# Fitting a nanobody to the small subunit of acetolactate synthase 2

The surface this nanobody covers runs from a helix, through a loop, into the target's C-terminal strand, with two other loops alongside. The target is the small subunit of acetolactate synthase 2 from Gammaproteobacteria. All structures here are modelled, so read every effect on binding as a prediction rather than a measurement.

Target sequence: MEEYQLTLKANKRPETLERILRVIRHRGFEVKCLNVESTDSAFNLNFTLASKRPLSLLSHQLEKLFDIIEIN

Starting nanobody: QVQLVESGGGLVQAGGSLRLSCAASGSISSRNIMGWYRQAPGKERELVAAINRGGSTDYADSVKGRFTISRDNAKNTVYLQMNSLKPEDTAVYYCNFRNFVSYGDGTKTYTYWGKGTPVTVSS

The predicted pose of the binder on its target:
């Protein structure tokens, strides 16, 4: 079981956070902690994630979401 | 580094059309998304449209059916055709470029913004 830190920046649309969380769940990652901060134009999301799976499975799916501006 | 050069903005009457262009140059990855955002006075910047290299698109609800995004992958240039313009489309339009780069066991994104091109739609 690995623990990961994942930082995302995303567009402020009503469905954005739910869609991100759905992708995380579908790829087999558990959210241990989430901090959400709004800026003028975006959400900044700081996740602590746990999984037996490599982070790349998640990050490759997240980059397909048009609302994702940055992945770090 | 990626450099973005925007063109095509200006003043237009309601019901008119404009075409925006944005050319990207520099360190372009094989995985990227190009798009357009806009910011009207007193409002936050919002997504207008985005397109990936495969041609899949996403649009804000407010512009669906009126705006069309396209890209020329060989020129790394994105276009926004804006038809049936309304006064509420008045904003500064920003080109956006997102490079996705493999980094360790994940992805890192390098995001670039154009300087913005003003669009004014008069009634």
């Amino acid at each position: 079981m690995e623990e990961y830190q994942l930082t995302l920046k995303a567009n402020k649309r009503p469905e954005t956070l739910e869609r991100i969380l759905r992708v995380i769940r579908h790829r087999g990652f558990e959210v241990k902690c989430l901090n959400v901060e709004s800026t003028d134009s975006a959400f900044n999301l700081n996740f602590t994630l746990a999984s037996k799976r490599p982070l790349s499975l998640l990050s490759h799916q997240l980059e397909k979401l048009f609302d994702i501006i940055e992945i770090n | 580094q990626v450099q973005l050069v925007e063109s095509g903005g200006g003043l237009v009457q309601a019901g008119g059309s404009l075409r925006l262009s944005c050319a990207a140059s520099g360190s372009i990855s094989s995985r990227n998304i190009m798009g357009w955002y806009r910011q009207a006075p007193g409002k936050e910047r919002e997504l207008v449209a985005a397109i990936n290299r495969g041609g899949s698109t996403d649009y804000a609800d407010s512009v669906k059916g009126r705006f069309t995004i396209s890209r020329d992958n060989a020129k790394n240039t994105v276009y926004l055709q804006m038809n049936s313009l309304k006064p509420e489309d008045t904003a500064v339009y920003y080109c956006n470029f997102r490079n996705f780069v493999s980094y360790g066991d994940g992805t890192k994104t390098y995001t670039y913004w154009g300087k913005g091109t003003p669009v004014t739609v008069s009634s």

Numbering is sequential along each chain, with no antibody scheme. Each candidate is built on the current lead, meaning the best design so far. Initially that is the starting nanobody, which has no reliable placement on the target.

## The binder's CDR loops

Introducing Phe100 to Met and Thr111 to Leu in CDR3 is predicted to lower binding. An aromatic ring becomes a flexible chain, and a small polar residue turns hydrophobic. Neither design docks convincingly, so contacts cannot explain the drop.

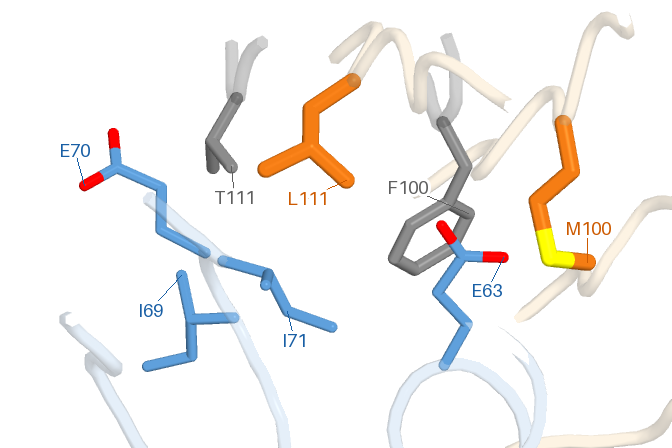
Phe100 to Met and Thr111 to Leu, with old side chains gray, new ones orange, and target Glu63, Ile69, Glu70 and Ile71 blue. The close-ups each come from a single predicted structure, whose polar contacts are dashed; the text counts only contacts that most of the models share.

Scoring Arg31 to Ile in CDR1 with Thr57 to Ala in CDR2 places predicted binding about level with the current lead. This candidate can be placed on the target, but Ile31 finds no consistent partner and Ala57 only grazes target Phe66. Neither replacement is kept.

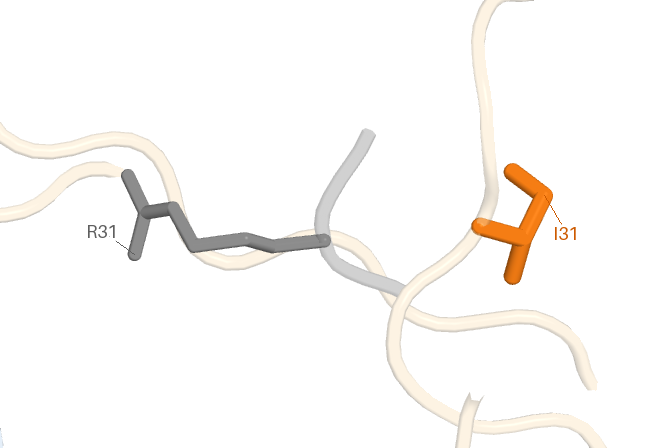
Arg31 to Ile, with the old binder laid onto the new pose and no target residue near enough to draw.

Asp58 to Tyr and Tyr59 to Arg in CDR2: predicted binding roughly flat against the current lead. The loop becomes more positive, but its placement stays uncertain, and the starting sequence stands.

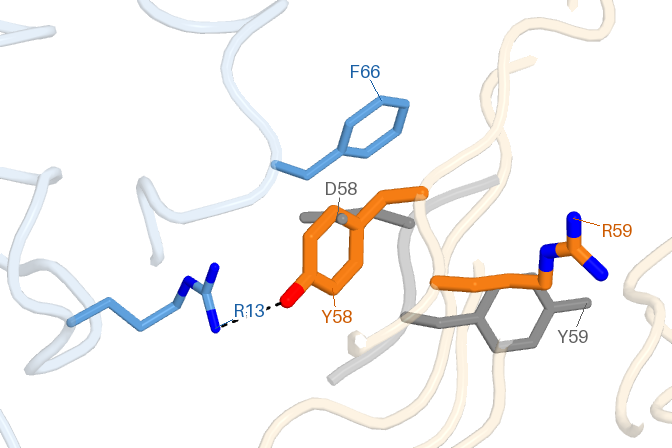
Asp58 to Tyr and Tyr59 to Arg, with target Arg13 and Phe66.

Introducing Asp105 to Gly in CDR3 is expected to leave binding about where it is. Glycine removes a charge and frees the main chain, which now hydrogen bonds to the backbone of Ser56 in the target helix. That brings no clear advantage, so Asp105 stays.

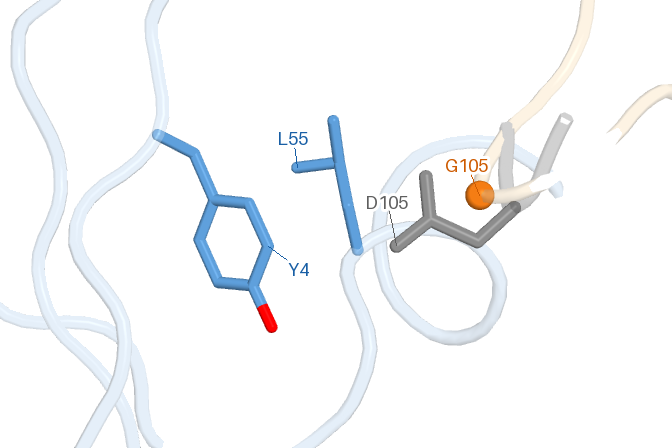
Asp105 to Gly, with target Tyr4 and Leu55.

Scoring Phe100 to Trp puts its predicted binding below the current lead. The larger ring may be harder to accommodate, though without a trustworthy pose for either design that is a guess.

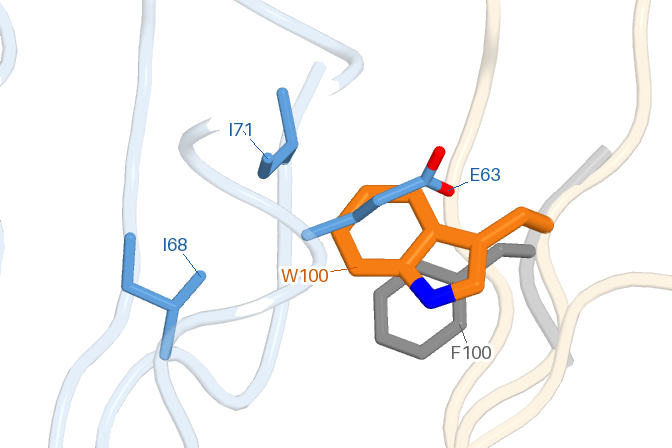
Phe100 to Trp, with target Glu63, Ile68 and Ile71.

Arg98 to Gly in CDR3: predicted binding down against the current lead. Losing a long hydrogen bond donor could hurt, as could loosening the loop, but the placements are too uncertain to say which matters.

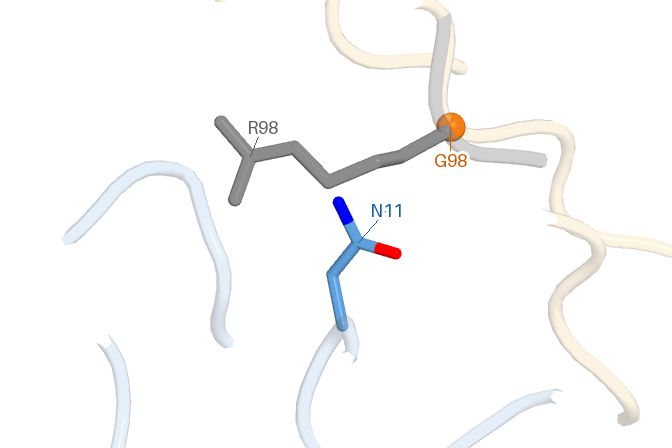
Arg98 to Gly, with the old binder laid onto the new pose beside target Asn11.

Introducing Lys108 to Val, also in CDR3, is predicted to weaken binding. A flexible, charged side chain becomes short and branched. Again there are no dependable contacts to interpret, and the starting nanobody remains the lead.

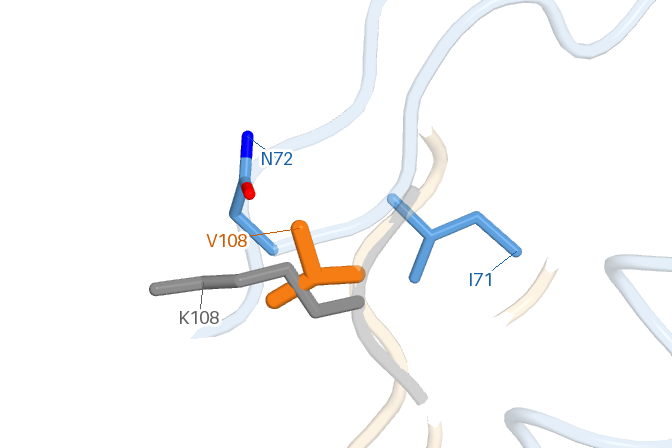
Lys108 to Val, with target Ile71 and Asn72.

## The target's Phe66 loop and the adjoining strand

Scoring binder Ser56 to Arg in CDR2 places it above the current lead in predicted binding. The complex now has a defined pose, with Arg56 lying against target Phe66 and hydrogen bonding to the backbone of target Lys64. Arginine's reach probably lets it cover the ring and find the backbone at once, which would be hard for serine. Arg56 is carried forward.

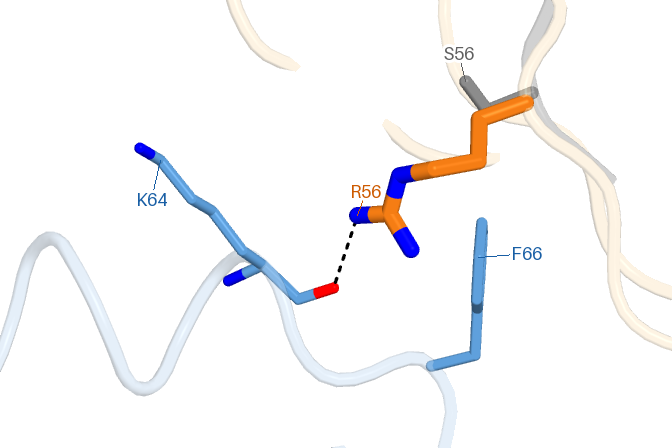
Binder Ser56 to Arg, with target Lys64 and Phe66.

Thr109 to Ser in CDR3: predicted binding up on the current lead. Both residues rest against target Glu70 and hydrogen bond to the backbone of target Ile71, including a main-chain pairing like that between strands. The differences lie nearby: binder Phe100 gains contact with target Ile71 and binder Thr107 gains packing and a backbone hydrogen bond with target Ser59, while binder Thr111 leaves target Ile69. Removing a methyl group seems to let the loop resettle. Ser109 joins the lead.

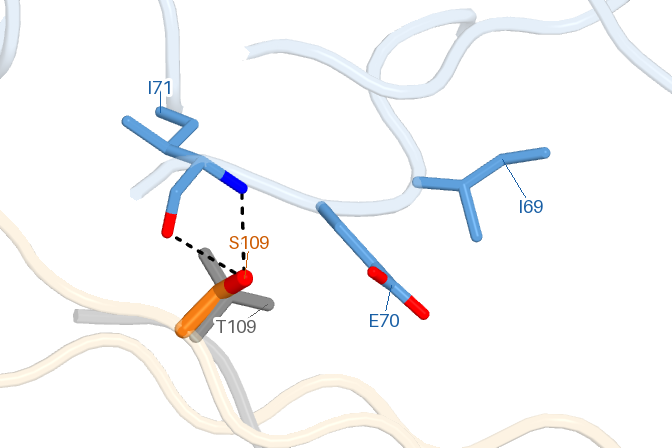
Thr109 to Ser, with target Ile69, Glu70 and Ile71.

Introducing Thr57 to Ser and Ser109 to Met is predicted to reduce binding. Position 57 only brushes target Phe66 either way. Met109 keeps the main-chain pairing and spreads over target Glu63 and Ile68 through Ile71, but gives up serine's additional hydrogen bond. Binder Phe100 also loses target Ile71, framework Arg45 loses target Ser41, and binder Asp105 loses its backbone bond to target Ser56. These losses may outweigh the added packing.

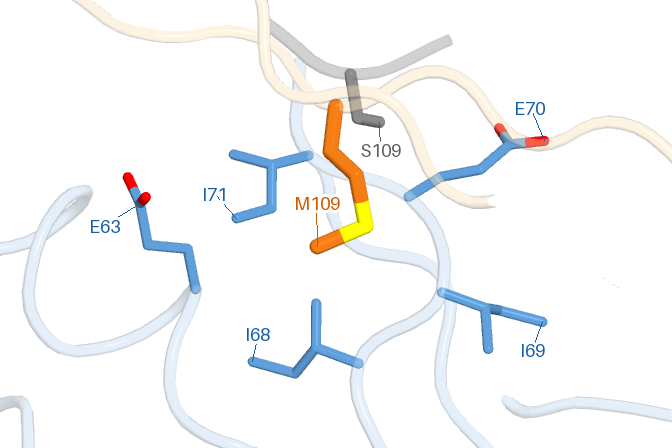
Ser109 to Met, with target Glu63 and Ile68 through Ile71.

## Between the target's helix and strand

Scoring Arg31 to Asn with Phe100 to Trp puts predicted binding far below the current lead. In the lead, Arg31 forms a salt bridge with Glu63 on the target helix, and Phe100 touches both that glutamate and target Ile71. The candidate no longer docks reliably. Neutral asparagine cannot make the bridge and tryptophan may crowd the site, but their shares cannot be separated.

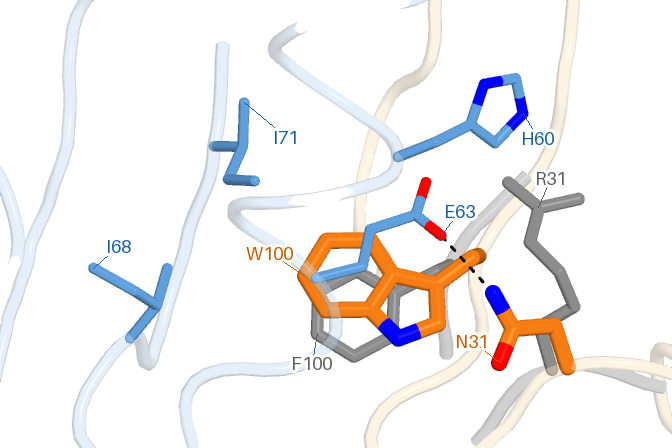
Arg31 to Asn and Phe100 to Trp, with target His60, Glu63, Ile68 and Ile71.

Asp58 to Ser and Ser109 to Pro on the binder: predicted binding sharply down, with no settled pose. Asp58 sits near the like charge of target Asp67, but it also forms a salt bridge with target Arg13 and contacts target Phe66. Serine forfeits the charge, while proline lacks the backbone NH used in strand pairing. Either could be costly.

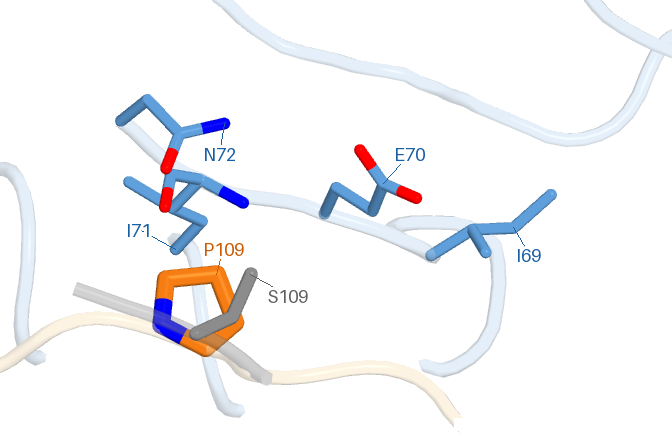
Ser109 to Pro, with the candidate laid onto the earlier pose beside target Ile69 through Asn72.

Introducing Lys108 to Arg and Ser109 to Met is expected to lower binding greatly. Arg108 leans on target Asn72, which lysine only skimmed, and Met109 covers target Ile68 through Ile71. However, binder Phe100 loses target Ile71, and binder Asp105 and Thr107 lose backbone hydrogen bonds to target Ser56 and Ser59. CDR3 appears to gain on the strand at the helix's expense.

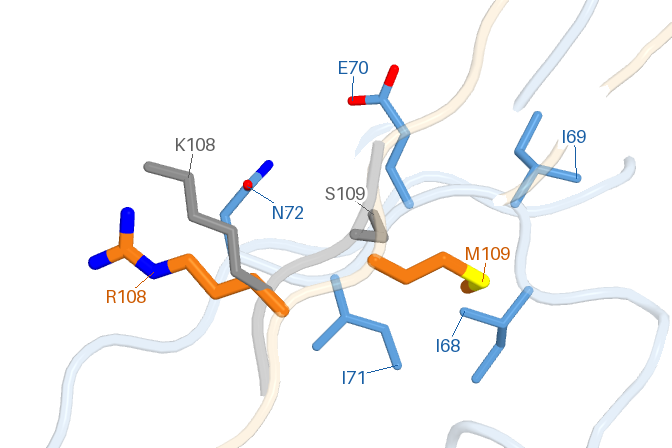
Lys108 to Arg and Ser109 to Met, with target Ile68 through Asn72.

Scoring Ser109 to Met alone places it below the current lead in predicted binding. Methionine again covers target Ile68 through Ile71, while binder Thr107 loses its hydrogen bonds to target Ser59 and binder Phe100 again loses target Ile71. That recurring loss suggests Met109 and Phe100 compete for room. The milder drop also implies that Arg108 added a cost of its own in the previous candidate.

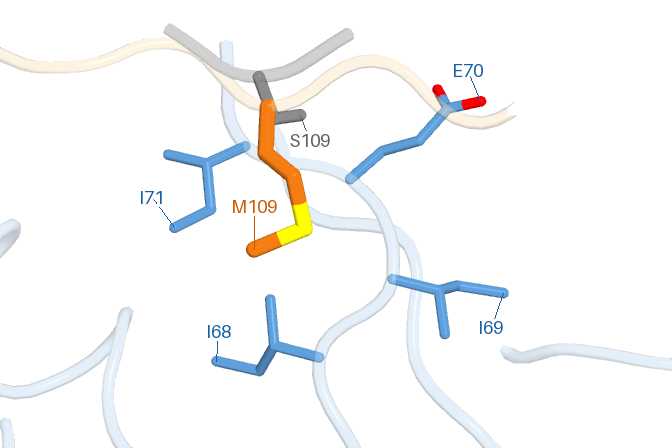
Ser109 to Met, with target Ile68, Ile69, Glu70 and Ile71.

Phe100 to Thr and Ser109 to Met on the binder: predicted binding up on the current lead. Thr100 touches only target Glu63, while Met109 spans target Glu63 and Ile68 through Ile71 with its main-chain pairing intact. The gain comes despite lost hydrogen bonds from binder Asp105 and Thr107 to the helix. Since Met109 alone was unfavorable, the smaller neighbor probably gives it space, although Thr100 is untested by itself. Both replacements are carried forward.

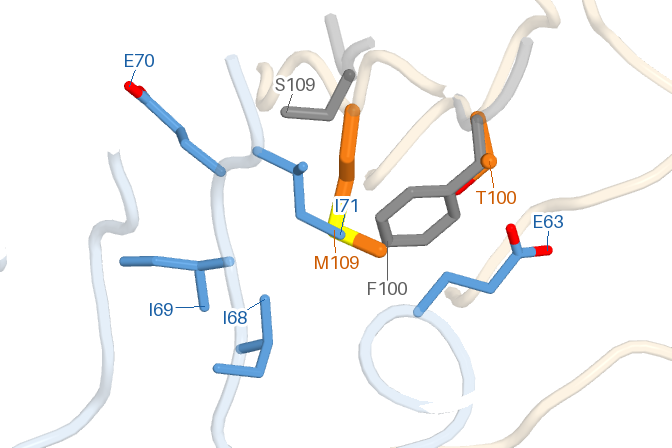
Phe100 to Thr and Ser109 to Met, with target Glu63 and Ile68 through Ile71.

Introducing Arg31 to Lys and Thr100 to Ile is predicted to raise binding. Lys31 preserves the salt bridge to target Glu63, and Ile100, branched like threonine but nonpolar, rests on the same residue. Binder Thr107 trades one hydrogen bond to target Ser59 for another through its backbone, and gains packing and a hydrogen bond with target Glu63. A better fit along the helix is plausible, though neither replacement can be credited alone. Both enter the lead.

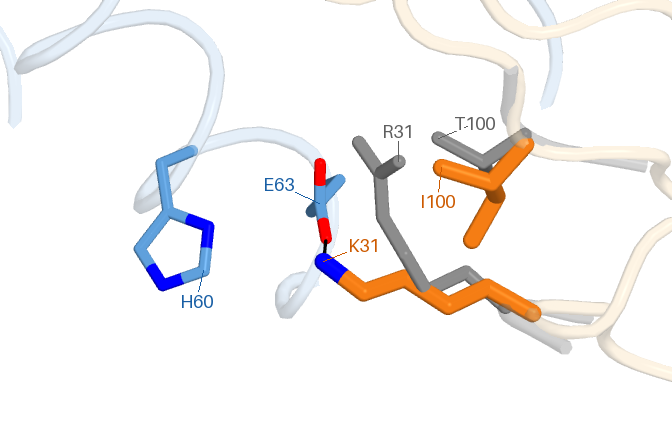
Arg31 to Lys and Thr100 to Ile, with target His60 and Glu63.

Scoring Met109 to Thr, which restores the starting residue, puts predicted binding far below the current lead. Threonine keeps the main-chain pairing and adds hydrogen bonds to the backbone of target Ile69 and Ile71, but stops packing against target Glu63, Ile68 and Ile69. Binder Thr111 picks up target Ile69, binder Arg98 shifts a hydrogen bond from target Phe66 to Leu65, and binder Lys108 loses its bond to target Asn72. With the Phe100 ring gone, the new bonds apparently cannot replace methionine's bulk.

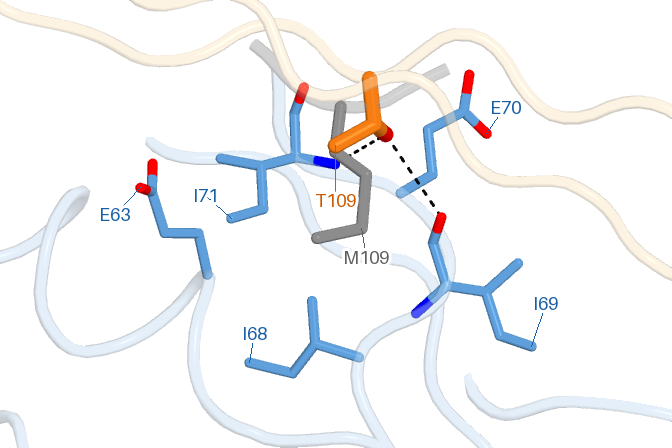
Met109 to Thr, with target Glu63 and Ile68 through Ile71.

## Around target Phe66 and along CDR3

Ala50 to Phe in CDR2 and Met109 to His in CDR3: predicted binding steeply down, and the placement becomes uncertain. Ala50 already sits against target Phe66, so a ring there may collide with it. Histidine, rigid and more polar, is also an unlikely substitute for methionine along the strand. Either or both may be responsible.

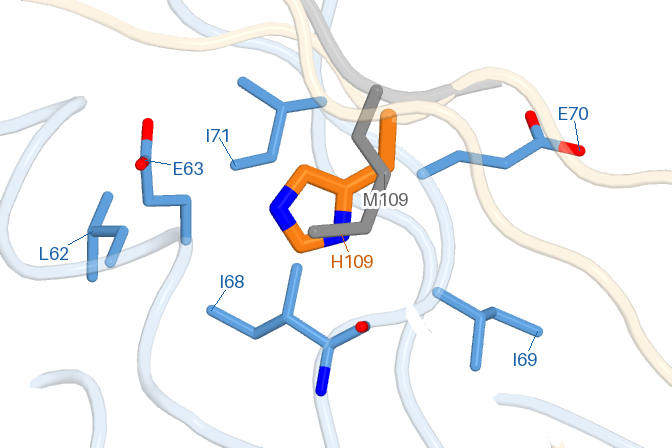
Met109 to His, with the candidate laid onto the earlier pose beside target Leu62, Glu63 and Ile68 through Ile71.

Introducing Ile33 to Asp in CDR1 and Gly106 to Arg in CDR3 is predicted to cut binding severely. Asp33 still meets target Phe66, but puts a charge where a hydrocarbon lay against the ring. Whereas Gly106 hardly reached target Ser56 and Ser59, Arg106 contacts target Leu55 and hydrogen bonds to the backbone of target Gln5 and Asn72. Binder Lys31 and Arg98 gain contacts too, but framework Glu44 and Arg45 part from target Asp40 and Ser41. Burying the aspartate is a plausible cause, though the pair does not isolate it.

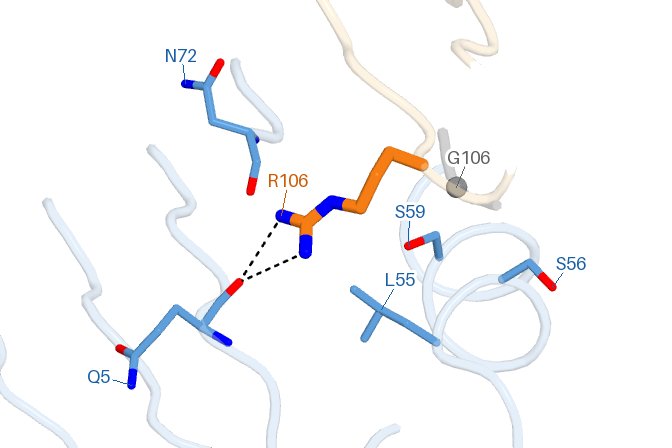
Gly106 to Arg, with target Gln5, Leu55, Ser56, Ser59 and Asn72.

## The whole interface

The best design carries Arg31 to Lys, Ser56 to Arg, Phe100 to Ile and Thr109 to Met. It is predicted to bind far better than the starting nanobody, and its interface is modelled with confidence.

Final nanobody: QVQLVESGGGLVQAGGSLRLSCAASGSISSKNIMGWYRQAPGKERELVAAINRGGRTDYADSVKGRFTISRDNAKNTVYLQMNSLKPEDTAVYYCNFRNIVSYGDGTKMYTYWGKGTPVTVSS

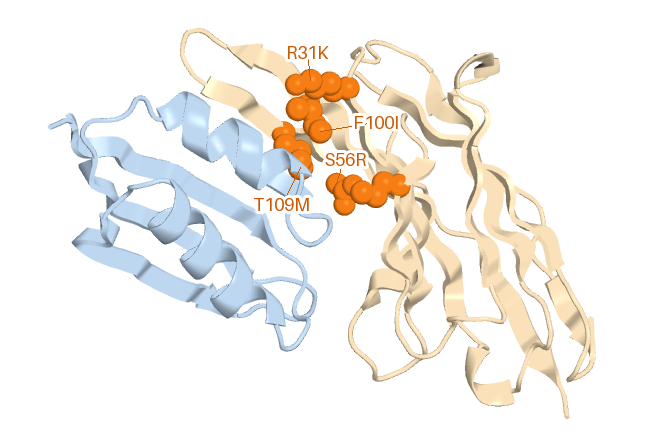
The whole final complex, with the target pale blue, the binder pale orange and side chains that differ from the start as orange spheres.

Along the target strand, the predictions favor a long, flexible, nonpolar residue at binder position 109 whose backbone pairs with target Ile71, provided position 100 holds a compact, branched residue such as Ile or Thr. On the helix, the favored designs keep a positive charge at binder position 31 for target Glu63, with binder Thr107 supplying hydrogen bonds.

Around target Phe66, the predictions favor arginine at binder position 56, alongside hydrophobic Ile33 and small Ala50. The best model also retains binder Asp58 for target Arg13, binder Arg98 for the loop backbone and binder Lys108 for target Asn72, while framework Tyr37 and Glu44 engage target Asn11 and Lys12.

The predictions argue against Trp100, Phe100 beside Met109, and Thr109 beside Ile100, as well as Gly98 and either Val or Arg at 108. Asn31, Asp33, Phe50, Ser58, Arg106, and Pro or His at 109 also look risky, though that evidence comes only from paired replacements.